# Nanobody substitutions against Pcc1

The target is the archaeal transcription factor Pcc1.

Target sequence: MRNNMNKTILLTINIPFKDKKEMHNAFLALQPELNFKGRAKISLKENNESSSLTIYIEAKDLASLHAAVGSQLRALKVITGVQNFSED

Starting nanobody, numbered sequentially along the chain: QVQLQESGGGLVMTGGSLRLSCAVSGRTFNISFVAWFRQAPGKEREFVSGMRLLTGTTYSADSVKDRFTISRDKTKNTVYLQMNSLKPEDTAVYYCAAAIFVPPDLVGKPSKYDYWGQGTQVTVSS

The predicted pose of the binder on its target:
């Protein structure tokens, strides 16, 4: 079967940051989380003009989507918490 | 970022076989799709074959789908193009390309690929 039985779920998340420095720091901090084994794939793209980060998640099923999204949101909560503490 | 290095090109007779290799290094976890393109003199780059790294799902141009097979050695971060039953029309520079993300209907568009190799020449003689 060439391609019809390989359904994947695609999720795209776009996250704005205050500036390019905070965006790039988040990009680097999320790199270890990209080694998500098994049934999901996570890829990151920096958008320098908008200081935003795009997260692409491909998942083979809803359970792996939930796990991959959870890992990203957990990491982002830590990253944004540190950034907000430094500002305020 | 990501570096791609092709190898395995050369001169081969019509009907012969050749295997191209694309070694992928750098931030390899951030790419989701790897493809081969080719460009003959005076022509535009055209899609040959590509692979989704999560599922192993492959895509091939109609002109090569019965003769060329894309595959991957995950332990070596290497993608291969096995080219069988080669024809003079297959003569081109072959490029490896990688995308952070590309949707299925756009896998043939060079502008969707973020990283490119230098290319390897394949020449098929009569």
């Amino acid at each position: 079967m060439r391609n019809n039985m390989n359904k994947t779920i695609l999720l795209t998340i776009n996250i704005p940051f205050k500036d390019k420095k905070e965006m790039h720091n988040a990009f680097l901090a999320l790199q270890p989380e990209l080694n998500f084994k098994g049934r999901a794939k996570i890829s990151l793209k920096e958008n320098n003009e908008s200081s935003s980060l795009t997260i692409y998640i491909e998942a083979k099923d809803l359970a792996s989507l939930h796990a991959a999204v959870g890992s990203q949101l957990r990491a982002l909560k830590v990253i944004t918490g540190v950034q907000n503490f430094s500002e305020d | 970022q990501v570096q791609l290095q092709e190898s395995g090109g050369g001169l081969v007779m019509t009907g012969g076989s050749l295997r191209l290799s694309c070694a992928v290094s750098g931030r390899t976890f951030n790419i989701s799709f790897v493809a081969w393109f080719r460009q003959a003199p005076g022509k535009e780059r055209e899609f040959v074959s590509g692979m989704r790294l999560l599922t192993g799902t492959t895509y091939s141009a109609d002109s090569v789908k019965d003769r060329f097979t894309i595959s991957r050695d995950k332990t070596k971060n290497t993608v291969y193009l096995q080219m069988n039953s080669l024809k003079p029309e297959d003569t081109a520079v072959y490029y490896c390309a990688a995308a952070i993300f590309v949707p299925p209907d756009l896998v043939g568009k060079p502008s969707k690929y973020d990283y490119w190799g230098q290319g390897t020449q394949v020449t098929v003689s009569s």

All structures and binding effects here come from computer prediction, not laboratory measurement.

## Step 1: leucine in place of Phe101

Problem: Should leucine in place of the binder's Phe101 go into affinity maturation?

Solution: No; predicted binding falls far below that of the reference, the best design so far. In CDR3, Phe101 lies against the target's Leu10, Tyr56 and Glu58. Leucine yields no reliable complex, suggesting that this strand surface needs an aromatic ring.

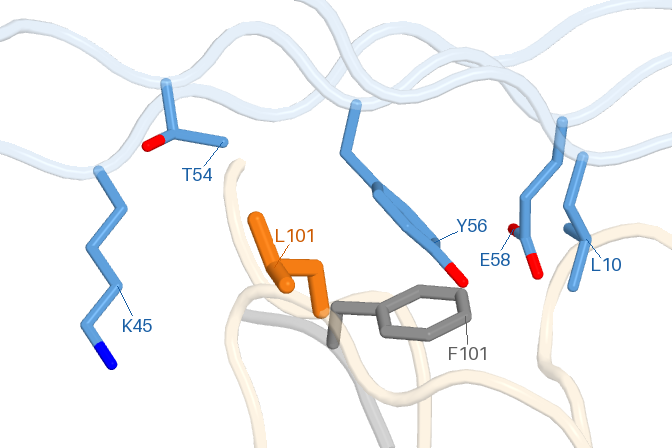
Leucine in place of Phe101 near Leu10, Tyr56 and Glu58, with the old side chain gray, the new orange and target residues blue. Each close-up shows one of several predicted models, with close polar atoms joined by dashes; the discussion ignores those that don't recur across predictions.

## Step 2: glutamate in place of Asp114

Problem: How does glutamate in place of Asp114, in CDR3, affect binding?

Solution: Predicted binding is essentially unaltered, so aspartate stays. Either acid forms a salt bridge with the target's Lys45, whose flexibility probably accommodates the extra length.

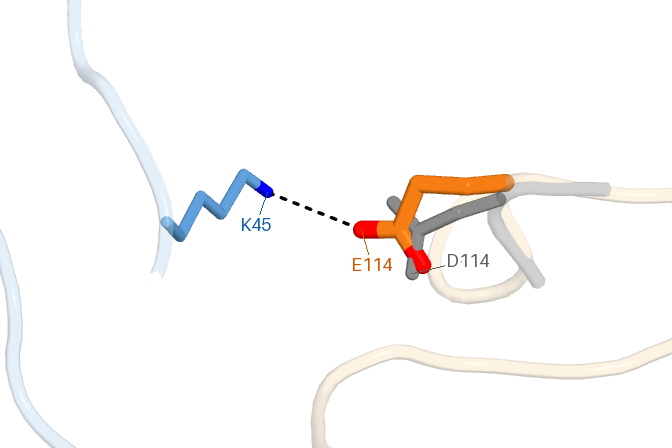
Glutamate in place of Asp114, beside the target's Lys45.

## Step 3: proline in place of Asp114

Problem: What's the likely effect of proline in place of Asp114?

Solution: A large predicted loss, with no dependable pose. Proline has no charge to pair with the target's Lys45 and may also distort the loop.

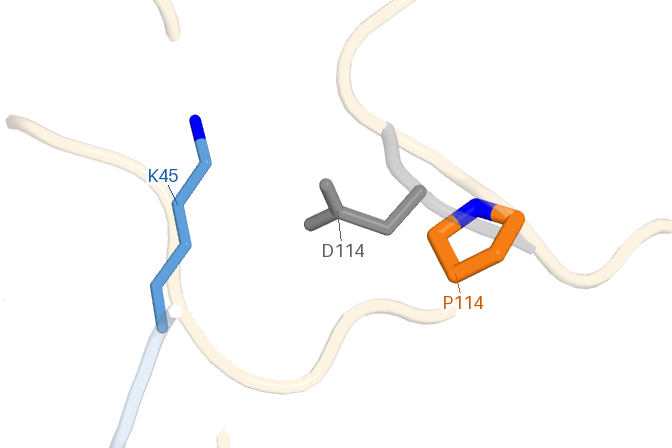
Proline in place of Asp114, near the target's Lys45.

## Step 4: tryptophan in place of Phe101

Problem: Does tryptophan in place of Phe101 belong in the next round?

Solution: It is optional; predicted binding hardly moves, and the reference stands. Tryptophan covers the same target residues, Leu10, Tyr56 and Glu58. However, the binder's Arg52 loses its salt bridge to Glu58 and its Ile100 leaves Tyr56, perhaps offsetting any benefit from the larger ring.

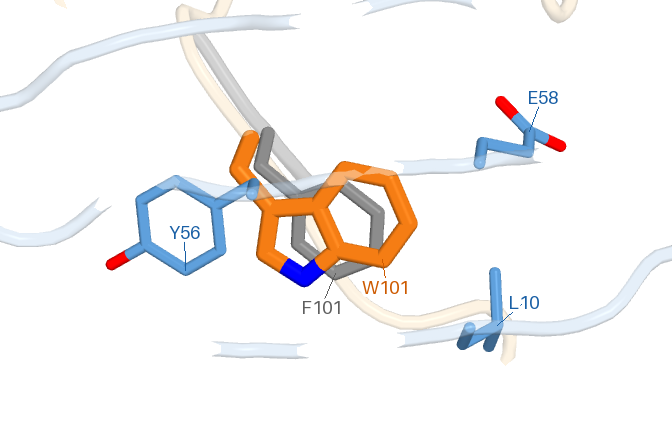
Tryptophan in place of Phe101, with the target's Leu10, Tyr56 and Glu58.

## Step 5: histidine in place of Thr55

Problem: What follows for binding from histidine in place of Thr55, in CDR2?

Solution: Predicted binding is reduced. Threonine only grazes the target's Thr8 and Lys60, yet histidine leaves the complex uncertain. The ring may be too bulky here.

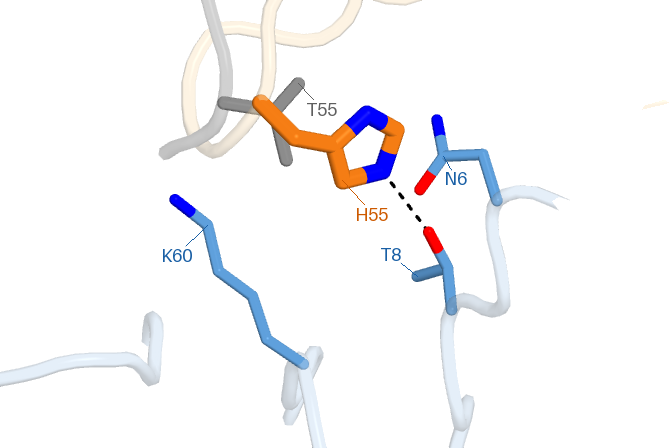
Histidine in place of Thr55, near the target's Asn6, Thr8 and Lys60.

## Step 6: alanine in place of Asn30

Problem: What is expected of alanine in place of Asn30, in CDR1?

Solution: Likely no real change in modelled binding, so asparagine stays. Asn30 rests on the target's Leu44 and hydrogen-bonds to its backbone, while its own backbone bonds to Ser43. Alanine merely brushes the target's Lys41, and the binder's Ile100 leaves Tyr56. The contacts do not explain this tolerance.

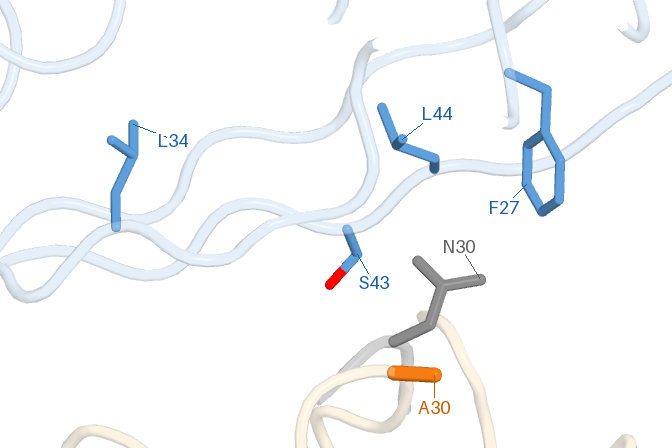
Alanine in place of Asn30, with the target's Phe27, Leu34, Ser43 and Leu44.

## Step 7: tyrosine in place of Phe101

Problem: Should tyrosine in place of Phe101 be carried forward?

Solution: Yes; it is predicted to boost binding, and this design becomes the reference. The ring still meets the target's Leu10, Tyr56 and Glu58. Its hydroxyl may suit these partly polar surroundings, though no new hydrogen bond appears.

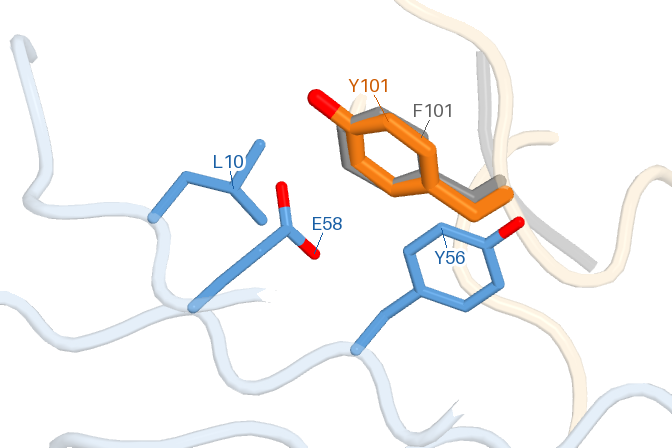
Tyrosine in place of Phe101, with the target's Leu10, Tyr56 and Glu58.

## Step 8: phenylalanine in place of Leu54

Problem: How does binding respond to phenylalanine in place of Leu54, in CDR2?

Solution: It is predicted to weaken. Leucine nestles against the target's Ala40, Lys41, Glu58 and Lys60, and phenylalanine also reaches Gly38 and Arg39. But the binder's Ile31 loses its backbone hydrogen bond to Lys41, its Ile100 stops packing against Ser43, and its Tyr101 leaves Glu58. The ring seems to displace the neighbouring loops.

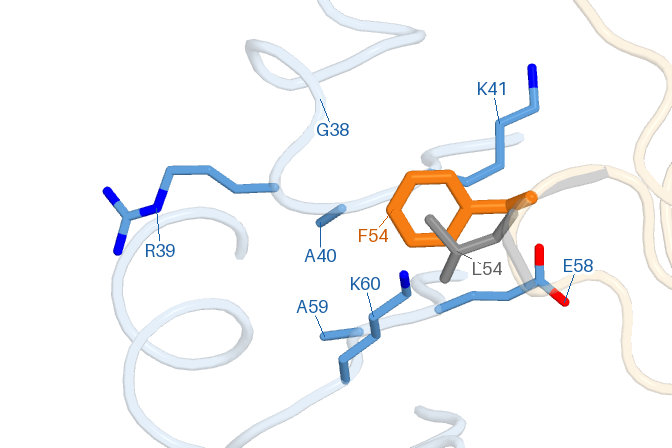
Phenylalanine in place of Leu54, with the target's Gly38 to Lys41 and Glu58 to Lys60.

## Step 9: asparagine in place of Ser32

Problem: What's the likely effect of asparagine in place of Ser32, in CDR1?

Solution: A steep drop in predicted binding. Serine sits against the target's Lys41, whereas asparagine gives no trustworthy pose, possibly because space is tight.

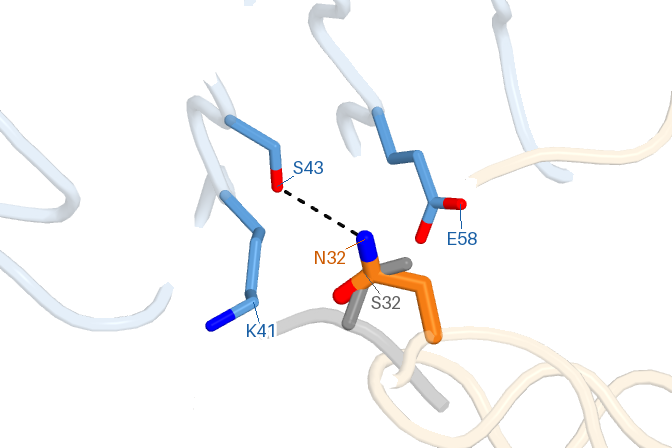
Asparagine in place of Ser32, near the target's Lys41, Ser43 and Glu58.

## Step 10: glutamate in place of Leu54

Problem: Is glutamate in place of Leu54 worth keeping?

Solution: No; it is predicted to undermine binding severely, and no convincing complex emerges. Despite the target's nearby Lys41 and Lys60, leucine's site probably favors nonpolar packing, and the target's Glu58 could repel an acid.

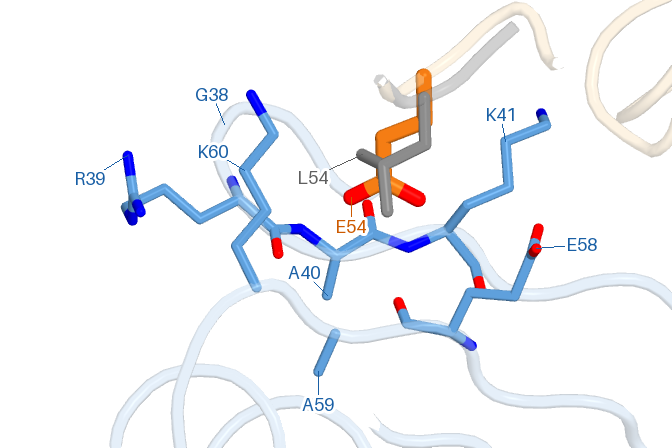
Glutamate in place of Leu54, laid onto the earlier design's pose near the target's Ala40, Lys41, Glu58 and Lys60.

## Step 11: alanine in place of Asp114

Problem: What does alanine in place of Asp114 mean for binding?

Solution: Greatly reduced predicted binding, without a reliable pose. Alanine cannot form the salt bridge to the target's Lys45. With glutamate tolerated and proline not, negative charge appears to be what matters.

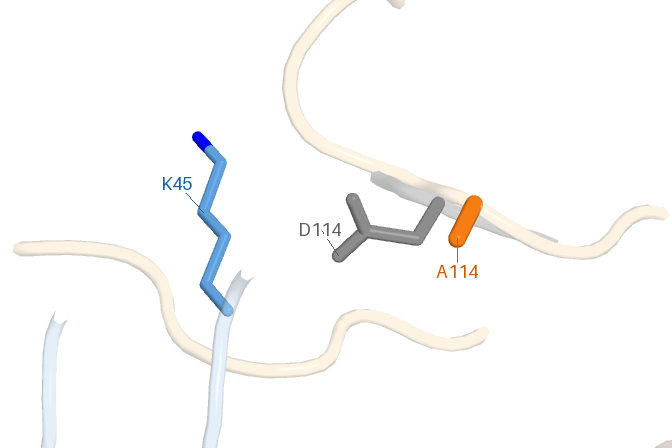
Alanine in place of Asp114, near the target's Lys45.

## Step 12: leucine in place of Thr55

Problem: What is expected of leucine in place of Thr55?

Solution: A large loss in computed binding, with the pose unresolved. Threonine lightly touches the target's Asn6, Thr8 and Lys60. As with histidine, added bulk may be unwelcome, and leucine also lacks polarity.

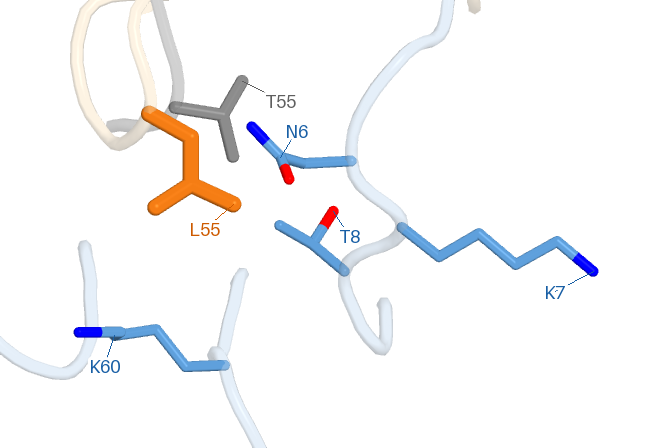
Leucine in place of Thr55, near the target's Asn6, Lys7, Thr8 and Lys60.

## Step 13: glutamine in place of Ile100

Problem: Should glutamine in place of Ile100, in CDR3, go into affinity maturation?

Solution: No; predicted binding falls sharply. Isoleucine packs against the target's Ser43, Lys45 and Tyr56, and its backbone hydrogen-bonds to Ser43. Glutamine produces no credible complex, suggesting that this patch needs a hydrophobic side chain.

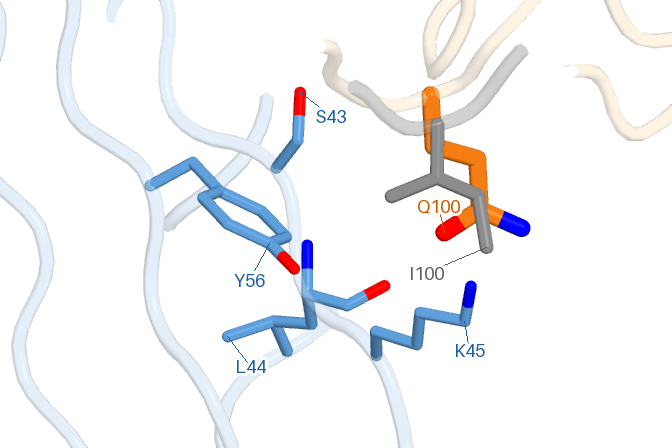
Glutamine in place of Ile100, near the target's Ser43, Leu44, Lys45 and Tyr56.

## Step 14: leucine in place of Phe29

Problem: How does leucine in place of Phe29, in CDR1, affect binding?

Solution: Predicted binding is enhanced, making this the new reference. Both residues contact the target's Leu34 and Asn35 and form a backbone hydrogen bond to Lys41. Leucine may fit the helix end more comfortably, but the unchanged contacts leave the reason open.

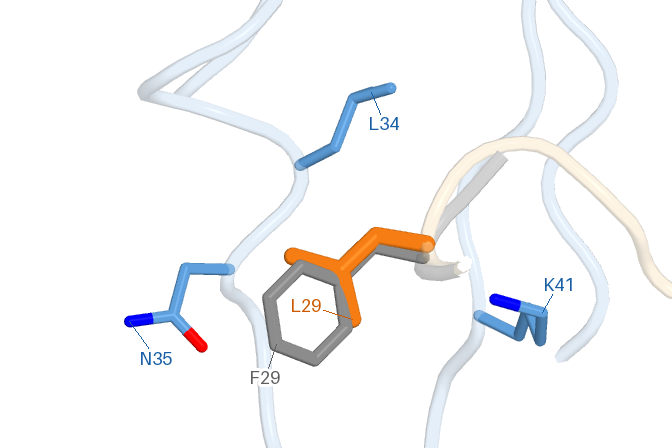
Leucine in place of Phe29, with the target's Leu34, Asn35 and Lys41.

## Step 15: aspartate in place of Thr55

Problem: What's the likely effect of aspartate in place of Thr55?

Solution: A predicted gain, and the reference takes on this substitution. Aspartate still skims the target's Thr8 and Lys60, though no longer Asn6, while the binder's Leu54 now reaches Ala59. Unlike histidine or leucine, it is small and acidic, which may suit nearby Lys60 even without a salt bridge.

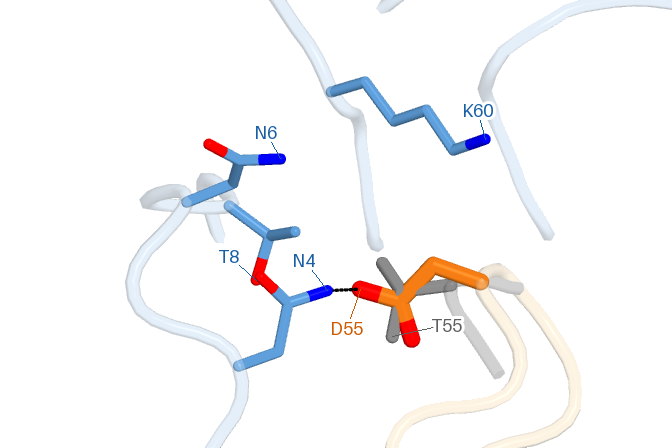
Aspartate in place of Thr55, with the target's Asn4, Asn6, Thr8 and Lys60.

## Step 16: valine in place of Asn30

Problem: Does valine in place of Asn30 belong in the next round?

Solution: No; predicted binding is far weaker. Valine touches the target's Phe27, giving up asparagine's packing on Leu34 and Leu44 and its hydrogen bond to Leu44. The binder's Arg27, Leu29 and Leu54 also lose contact with Gln31, Asn35 and Ala59, respectively. Since alanine is tolerated in the starting design, valine's branched shape may matter more than the missing bond.

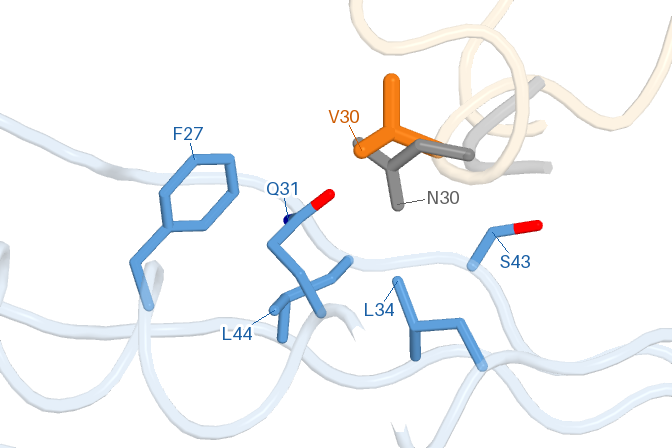
Valine in place of Asn30, with the target's Phe27, Gln31, Leu34, Ser43 and Leu44.

## What Pcc1 wants from a binder

The best design carries tyrosine in place of Phe101, leucine in place of Phe29 and aspartate in place of Thr55. Its modelled interface is confident, and its predicted binding far exceeds that of the starting design.

Final sequence: QVQLQESGGGLVMTGGSLRLSCAVSGRTLNISFVAWFRQAPGKEREFVSGMRLLDGTTYSADSVKDRFTISRDKTKNTVYLQMNSLKPEDTAVYYCAAAIYVPPDLVGKPSKYDYWGQGTQVTVSS

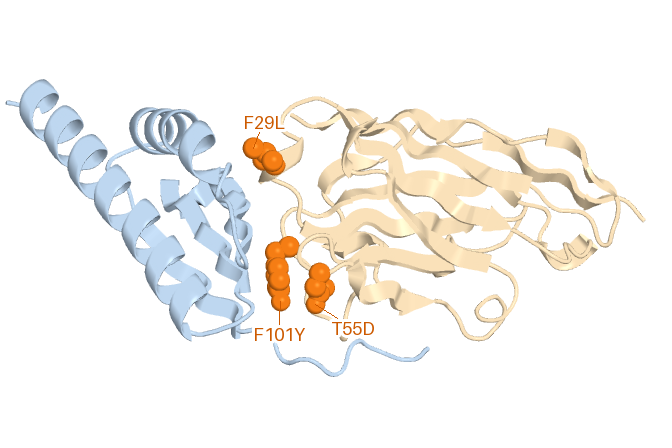
The final complex, with the target pale blue, the binder pale orange and the substituted side chains as orange spheres.

In CDR3, the predictions favor an aromatic at 101, preferably tyrosine, over the target's Leu10, Tyr56 and Glu58, hydrophobic Ile100 against Ser43 and Tyr56, and an acid at 114 for Lys45. In CDR2, they favor Leu54 beside the target's Ala40 and small, acidic Asp55 near Lys60, with the binder's Arg52 pairing with Glu58. In CDR1, they favor Leu29 against the target's Leu34, asparagine or perhaps alanine at 30, and small Ser32, while the backbone at 29 and 31 bonds to the target's Lys41.

The predictions argue against added bulk at binder positions 32, 54 and 55, glutamate at 54, glutamine at 100, valine at 30, and losing either the ring at 101 or the charge at 114.